The target is a BC1872 family protein from Paenibacillus, or possibly one domain of it, and the binder is a 73-residue minibinder with two helices.

Target sequence: MTQTALTREQVLALKPGNNLDLIVAIEVMGHEPGEFKDGWIKLGPKFEGCPKRYSTDMSAAWEVIKTVQKEWAWEMKMHNTACEVDVYIGRKVYTSKNVSEAICKAALLAVLDI

Starting binder: SRLAELEKQYAKYTRAINKIVDYLERQAAKGEEGLSEEEEEKVKKARKELRRLHEELPEVEEEIEEEEARLAA

The predicted pose of the binder on its target:
Amino acid sequence: MTQTALTREQVLALKPGNNLDLIVAIEVMGHEPGEFKDGWIKLGPKFEGCPKRYSTDMSAAWEVIKTVQKEWAWEMKMHNTACEVDVYIGRKVYTSKNVSEAICKAALLAVLDI
Amino acid sequence: SRLAELEKQYAKYTRAINKIVDYLERQAAKGEEGLSEEEEEKVKKARKELRRLHEELPEVEEEIEEEEARLAA
Repeated sequence: MTQTALTREQVLALKPGNNLDLIVAIEVMGHEPGEFKDGWIKLGPKFEGCPKRYSTDMSAAWEVIKTVQKEWAWEMKMHNTACEVDVYIGRKVYTSKNVSEAICKAALLAVLDI
Repeated sequence: SRLAELEKQYAKYTRAINKIVDYLERQAAKGEEGLSEEEEEKVKKARKELRRLHEELPEVEEEIEEEEARLAA
């Protein structure tokens, strides 16, 4: 059975939390999946651990921005009436009241070109 | 309040996870220099704590959602 590539709809359906964080760690931050425990990543040749909390912690989400800005322009636009933010990375955008979620999803859409 | 305590717990766990991951990444960067026996034991304890936090955090998230629902009119 061949592995199916992530679709835009699958990415957008992910909730903030462990699964979104794992996919960000692998697809955006360049970590390899762990060999011994589902949901973990390699933190170098000797160690495995869980992903950082990219989708629920702004300090971790900022690391995502610092990573993607090496290759893509980015912007954030705040909508004062809706308390939502548009995050643009390259030519992709995601809007959310949760800034960390918006960063993560916009980064995934850009990196995966979906 | 109950919600305030849960949110403090969530934040504490989140910071602990990110800090432990940072530590493990720093230890992994030592590569060919290797780790002392003391450092290896500390890494083992850190990974065990990381696993505990990672498994417990979704439970805290669920409790927050339940408390928010209870408090909503």

The site on the target runs from strand residues Leu43 and Phe47 into a loop carrying Cys50, Lys52, Arg53, Thr56 and Asp57, with Trp40 and Asn18 also contributing. It offers both hydrophobic surface and a cluster of charged and polar groups. All structures and binding changes here come from computational modelling, and none has been measured.

## Variant 1: Val43→Met/Leu57→Asp

With Val43→Met/Leu57→Asp, the binder is expected to bind less tightly than the starting design. Both positions are on its second helix, where Val43 packs against target Phe47 and Leu57 against target Arg53. Aspartate might seem a natural partner for arginine, but the variant cannot be placed reliably on the target, and either mutation could be responsible.

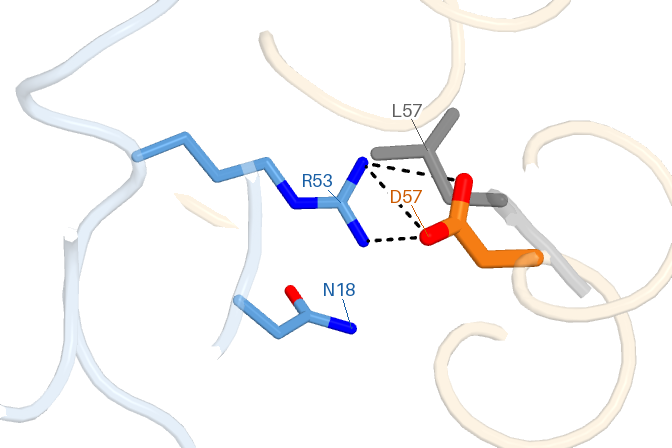
Leu57→Asp with target Asn18 and Arg53, showing the old side chain in gray, the new one in orange and target residues in blue. These views use one predicted model apiece and draw its polar contacts as dashes; the text counts only contacts that most of the models share.

## Variant 2: Gly34→Asp

In the modelled complex, Gly34→Asp binds about as favorably as the starting design. This glycine, in the loop between the binder's helices, only grazes target Lys46. The aspartate forms no lasting contact, so the added charge apparently goes unused.

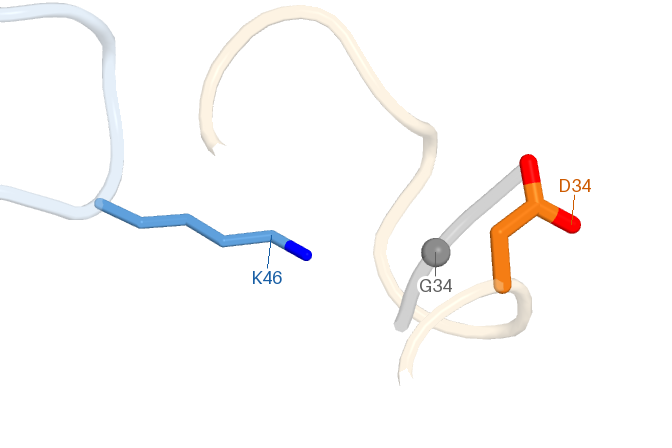
Gly34→Asp with target Lys46.

## Variant 3: Tyr10→Gln

Predicted affinity improves with Tyr10→Gln, which becomes the best design so far. On the binder's first helix, the tyrosine packs against target Thr56 and hydrogen-bonds to it, whereas glutamine hardly reaches it. Elsewhere, binder His54 gains a hydrogen bond to target Trp40, and binder Gln27 loses its packing on target Phe47. The local contacts do not explain the gain, though removing the bulky ring may let the binder settle differently.

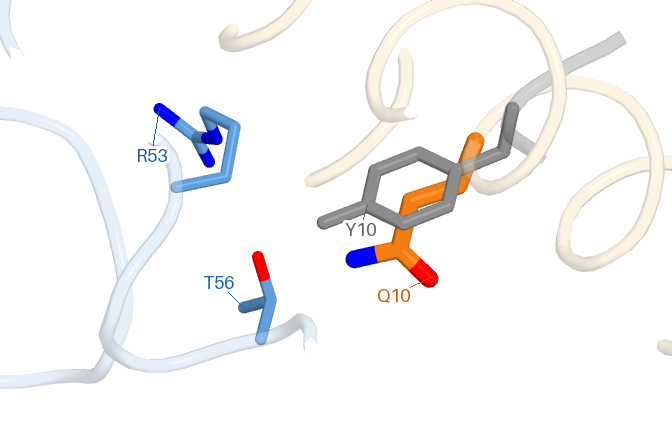
Tyr10→Gln with target Arg53 and Thr56.

## Variant 4: Ile17→Gln/Leu57→Met

With Ile17→Gln/Leu57→Met, the binder is expected to bind less tightly than the best design so far. Both original side chains lie against target Arg53, as do their replacements. Gln17 also reaches target Cys50 and hydrogen-bonds to the backbone of target Pro51, while binder Thr14 gains a hydrogen bond to Arg53. These additions may not repay the cost of burying an amide or ordering a flexible methionine, but the two effects cannot be separated.

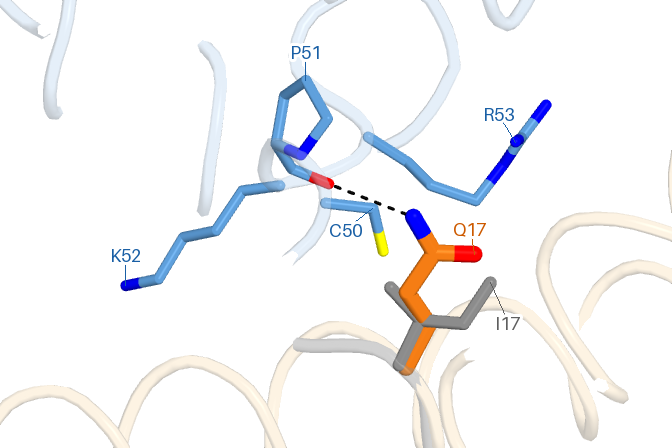
Ile17→Gln with target Cys50, Pro51, Lys52 and Arg53.

## Variant 5: Thr14→Trp

In the modelled complex, Thr14→Trp binds far less favorably than the best design so far. The threonine, on the first helix, rests against target Arg53 and Asp57. With tryptophan there, no convincing bound arrangement emerges, which suggests that this polar spot has no room for an indole.

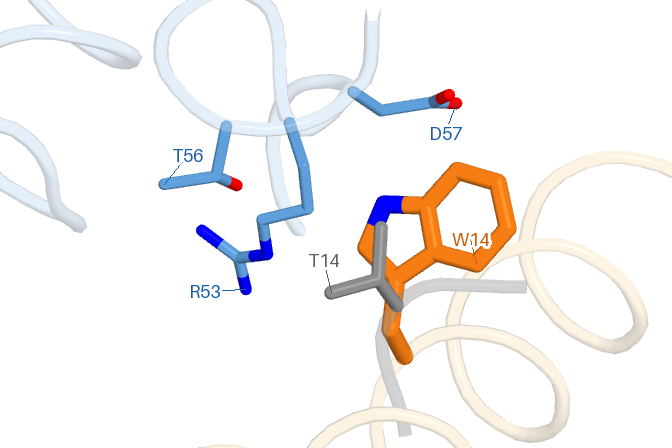
Thr14→Trp with target Arg53, Thr56 and Asp57.

## Variant 6: Asp22→Lys

Predicted affinity falls sharply with Asp22→Lys. The binder's aspartate forms a salt bridge with target Lys52, although it also lies near the negatively charged target Glu63. Lysine might have paired with that glutamate, but it finds no stable partner. The likely cost is a lost salt bridge, compounded by repulsion from Lys52.

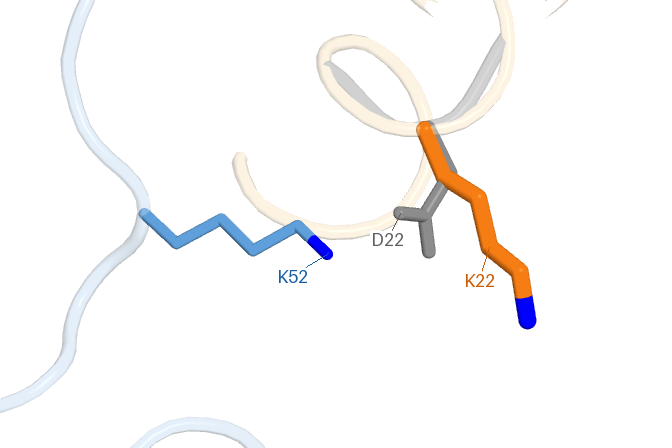
Asp22→Lys with target Lys52.

## Variant 7: Glu25→Lys/Leu50→Ser

With Glu25→Lys/Leu50→Ser, the binder is expected to bind less tightly. Beforehand, Glu25 on the first helix brushes target His31 and Leu43, and Leu50 on the second covers target Gly49 and Cys50. The variant docks differently, with Lys25 skimming target Ala73 and Glu75, and Ser50 hydrogen-bonding to the backbone of target Lys70. Losing the leucine's hydrophobic packing could explain the move, but so could the charge reversal.

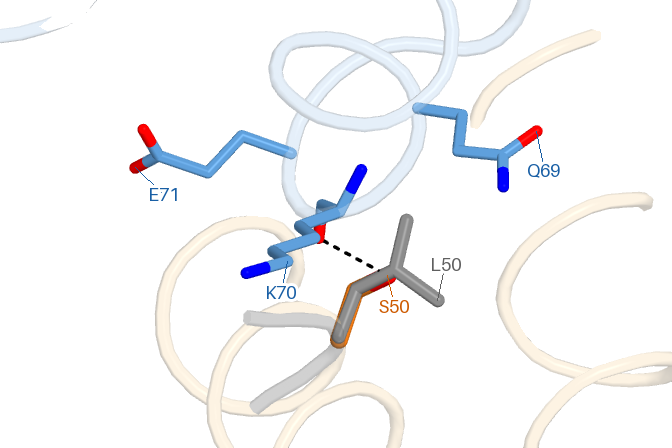
Leu50→Ser with target Gln69, Lys70 and Glu71, the old binder laid onto the new pose.

## Variant 8: Thr14→Asp

In the modelled complex, Thr14→Asp binds more favorably than the best design so far, and it is carried forward alongside Gln10. Aspartate keeps the threonine's packing against target Arg53 and Asp57, and adds a salt bridge to Arg53 and a hydrogen bond to target Thr56. Where tryptophan seemed too large, a short carboxylate appears to match both the space and the arginine's charge.

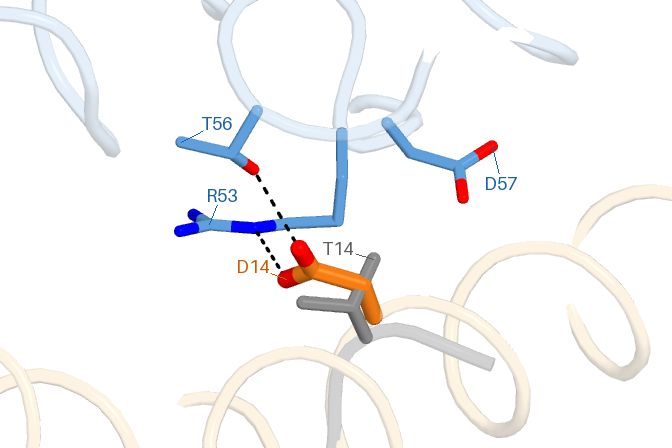
Thr14→Asp with target Arg53, Thr56 and Asp57.

## Variant 9: Gln27→Glu

Predicted affinity holds about level with Gln27→Glu, and the glutamine stays. Here either side chain lies against target Phe47 from the first helix. They are nearly the same shape, and the new charge gains no partner, which probably explains the indifference.

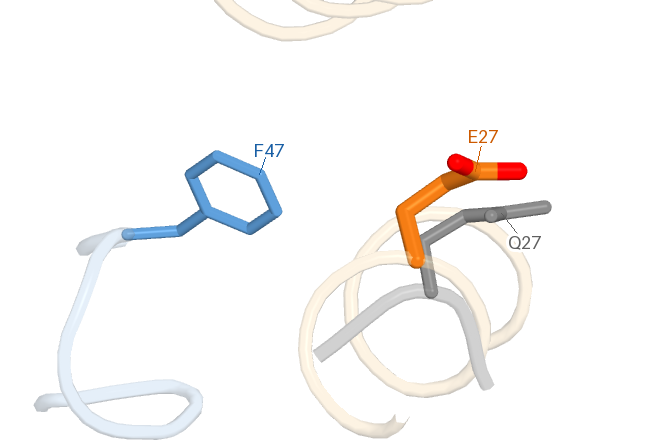
Gln27→Glu with target Phe47.

## Variant 10: Leu57→Phe

With Leu57→Phe, the binder is expected to bind much less tightly. Leucine packs against target Arg53, but phenylalanine keeps no consistent contact with the target, and a new hydrogen bond from binder Glu25 to target His31 does not compensate. Aromatic rings often stack well on arginine, but this one may be too large and rigid to fit where the leucine does.

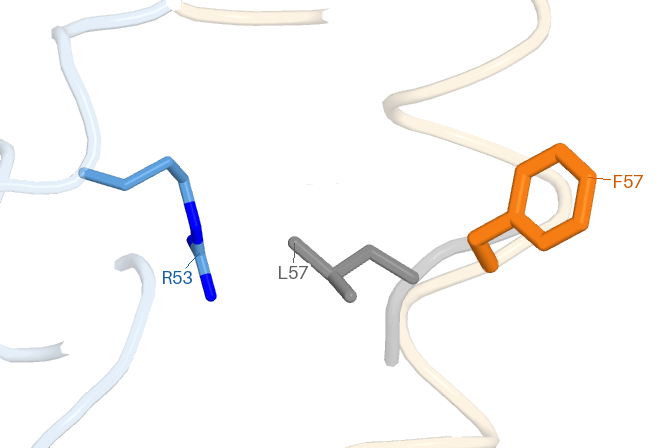
Leu57→Phe with target Arg53.

## Variant 11: Tyr13→Lys/Glu25→Met

In the modelled complex, Tyr13→Lys/Glu25→Met binds more favorably than the best design so far, and both mutations are kept. Binder position 13 makes no steady target contact as either residue. Glu25 packs against target Leu43, and methionine extends that packing to target His31, plausibly a better use of a nonpolar surface.

Elsewhere, binder Ile17 now reaches target Cys50, and binder His54 hydrogen-bonds to target Asn18 through both side chain and backbone. Met25 is the more visible change, but an indirect contribution from Lys13 cannot be excluded.

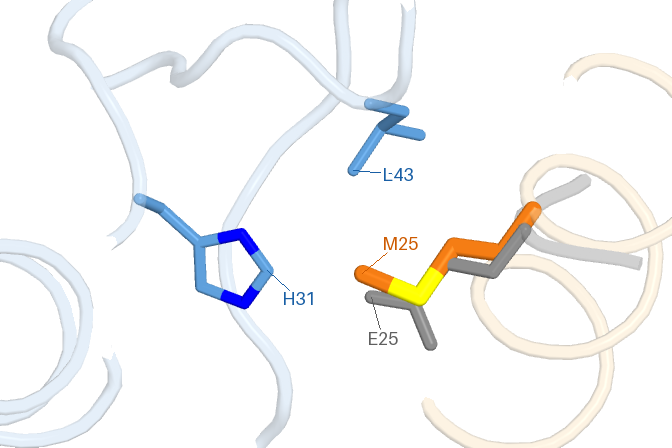
Glu25→Met with target His31 and Leu43.

## Variant 12: Pro58→Leu

Predicted affinity is essentially unchanged by Pro58→Leu, so the proline remains. From the second helix it makes only glancing contact with target Asn18, which leucine packs against more fully. However, binder His54 loses its packing and its backbone hydrogen bond to that asparagine, and binder Ile17 loses target Cys50. The gain and losses may simply cancel.

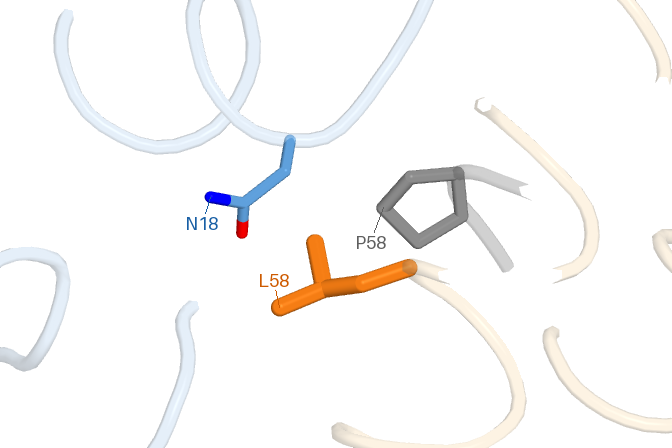
Pro58→Leu with target Asn18.

## Variant 13: Asn18→Trp

With Asn18→Trp, the binder is expected to bind far less tightly. The binder's own Asn18, on the first helix, packs against target Lys52 and Arg53 and hydrogen-bonds to the Arg53 backbone and to target Asp57. The tryptophan variant has no dependable bound pose. An indole probably cannot fit here or reproduce the bonds made by the small amide.

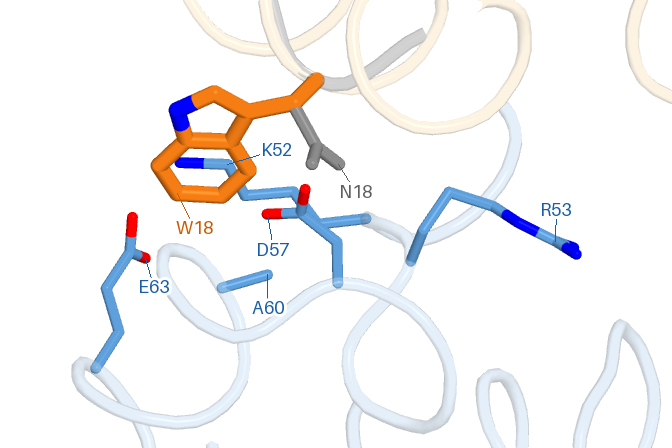
Asn18→Trp with target Lys52, Arg53, Asp57, Ala60 and Glu63, the variant laid onto the earlier design's pose.

## Variant 14: Leu57→Val/Pro58→Leu

In the modelled complex, Leu57→Val/Pro58→Leu binds about as favorably as the best design so far, and it is not adopted. Valine keeps the contact with target Arg53, while Leu58 again packs against target Asn18. Binder Glu61 gains contacts with target Gly17 and the Asn18 backbone, but binder Ile17, Leu50 and His54 each give something up. Since Pro58→Leu is neutral alone, position 57 seems to tolerate a smaller aliphatic side chain, at least in this pairing.

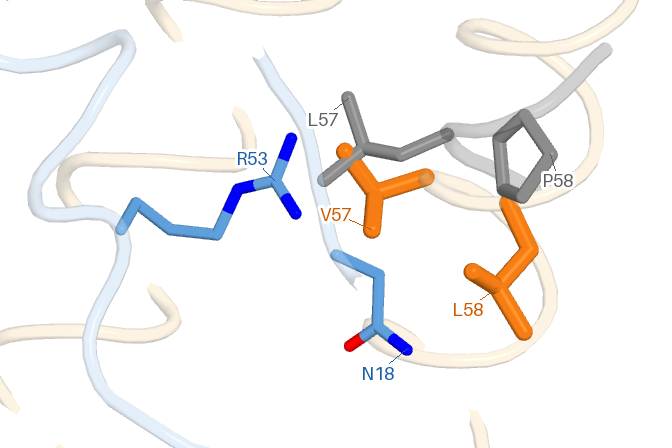
Leu57→Val/Pro58→Leu with target Asn18 and Arg53.

## Variant 15: Gln10→Ser

Predicted affinity stays about the same with Gln10→Ser, and Gln10 is retained. In the best design so far, the glutamine packs against target Thr56, and serine lets that contact go at no evident cost. The earlier gain at this position may therefore owe more to removing tyrosine than to anything glutamine supplies.

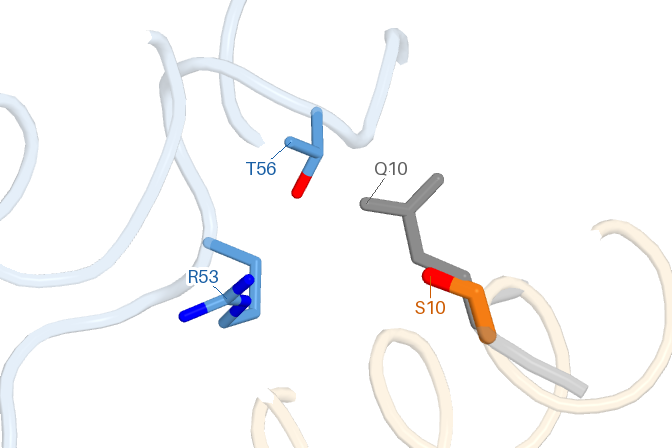
Gln10→Ser with target Arg53 and Thr56.

## Variant 16: Asp22→Arg

With Asp22→Arg, the binder is expected to bind less tightly. The salt bridge to target Lys52 disappears, and arginine, despite its reach, settles on neither target Glu63 nor anything else. Both basic replacements fare poorly, suggesting that pairing with Lys52 matters more than avoiding the nearby glutamate.

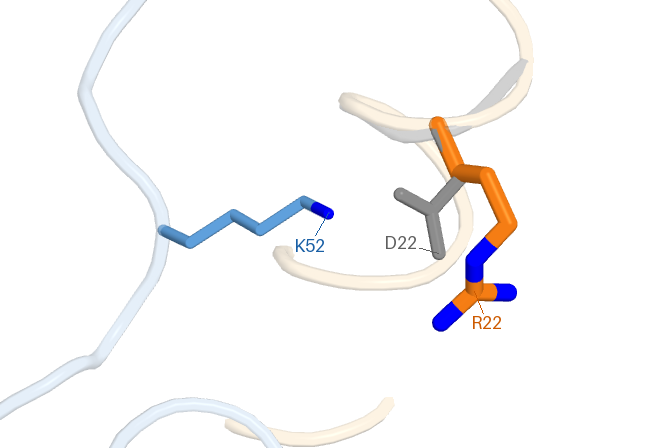
Asp22→Arg with target Lys52.

## Variant 17: Leu24→Tyr

In the modelled complex, Leu24→Tyr binds about as favorably as the best design so far, which keeps its leucine. Leu24, on the first helix, packs against target Leu43, whereas tyrosine meets target Phe47 instead. Binder Val21 picks up the Leu43 contact, and binder Arg47 gains one with target Trp40. This hydrophobic patch seems to accept more than one packing arrangement.

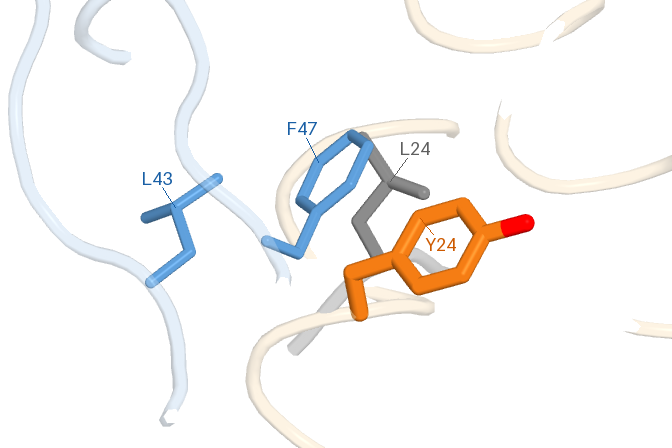
Leu24→Tyr with target Leu43 and Phe47.

## Variant 18: Asp14→Thr/Gln27→Ala

Predicted affinity drops with Asp14→Thr/Gln27→Ala. Threonine packs against target Arg53 and Asp57 but gives up the salt bridge to Arg53 and the hydrogen bond to target Thr56. Binder Gln10, Ile17 and His54 also lose contacts. Position 27 only skims target Phe47 before and after, so the reversal at 14 is the likelier cause, consistent with the gain from Thr14→Asp alone.

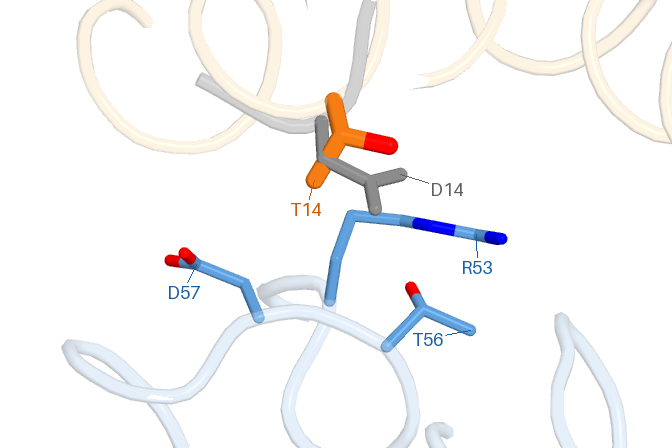
Asp14→Thr with target Arg53, Thr56 and Asp57.

## Variant 19: Arg47→Phe/Glu65→Lys

With Arg47→Phe/Glu65→Lys, the binder is expected to bind less tightly. On the second helix, Arg47 hydrogen-bonds to the backbone of target Glu48, and phenylalanine trades that bond for packing against target Trp40 and Phe47. Glu65 packs against target Lys15 and forms a salt bridge with it, whereas Lys65 brings a like charge and scarcely makes contact. The aromatic packing apparently fails to cover these losses, though each mutation's share is unknown.

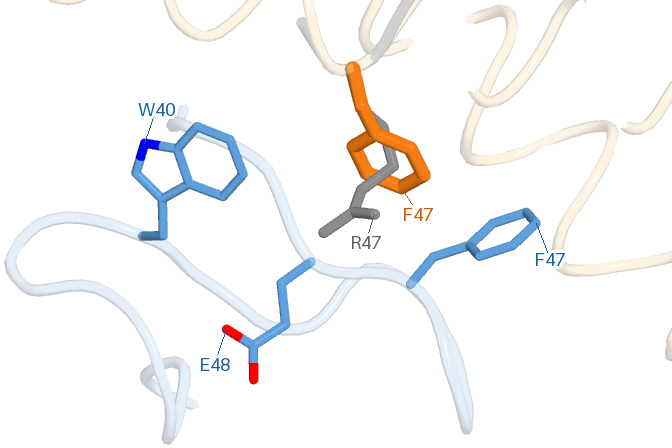
Arg47→Phe with target Trp40, Phe47 and Glu48.

## What the target wants

The best design overall is variant 11, which carries Tyr10→Gln/Tyr13→Lys/Thr14→Asp/Glu25→Met. It is predicted to bind far better than the starting design, with a confidently modelled interface.

Final binder: SRLAELEKQQAKKDRAINKIVDYLMRQAAKGEEGLSEEEEEKVKKARKELRRLHEELPEVEEEIEEEEARLAA

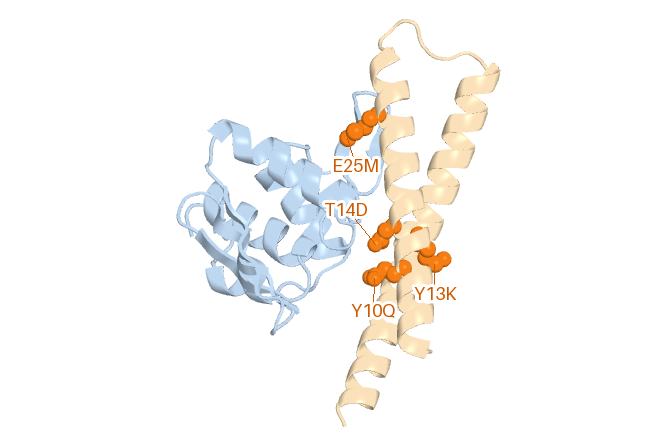
The whole final complex, with the target in pale blue, the binder in pale orange and the side chains that differ from the start as orange spheres.

The predictions favor a binder built around the target's Lys52–Arg53 loop. Acidic side chains meet the basic ones, with binder Asp14 and Glu61 pairing with Arg53, Asp22 with Lys52, and Glu65 with target Lys15 further out. The support is most direct for Asp14 and Asp22. Binder Asn18 supplies a small amide that bonds to both backbone and side chain in the loop, while binder His54 and Arg47 add hydrogen bonds to target Asn18 and the Glu48 backbone.

Around these polar contacts, the favored design uses medium-sized hydrophobic side chains. Binder Ile17 and Leu57 lie against target Arg53, Leu50 against Gly49 and Cys50, Leu24 and Met25 against Leu43, and Val43 against Phe47. Several of these change only in double mutants, so their individual worth is less certain. Binder position 10 does better with a modest polar residue than with tyrosine, and positions 24, 27, 34 and 58 accept substitutions with little predicted effect.

The predictions argue most clearly against large aromatics at binder positions 14, 18 and 57, and against positive charge at 22. An added contact is no guarantee of tighter predicted binding, especially when it costs an existing one.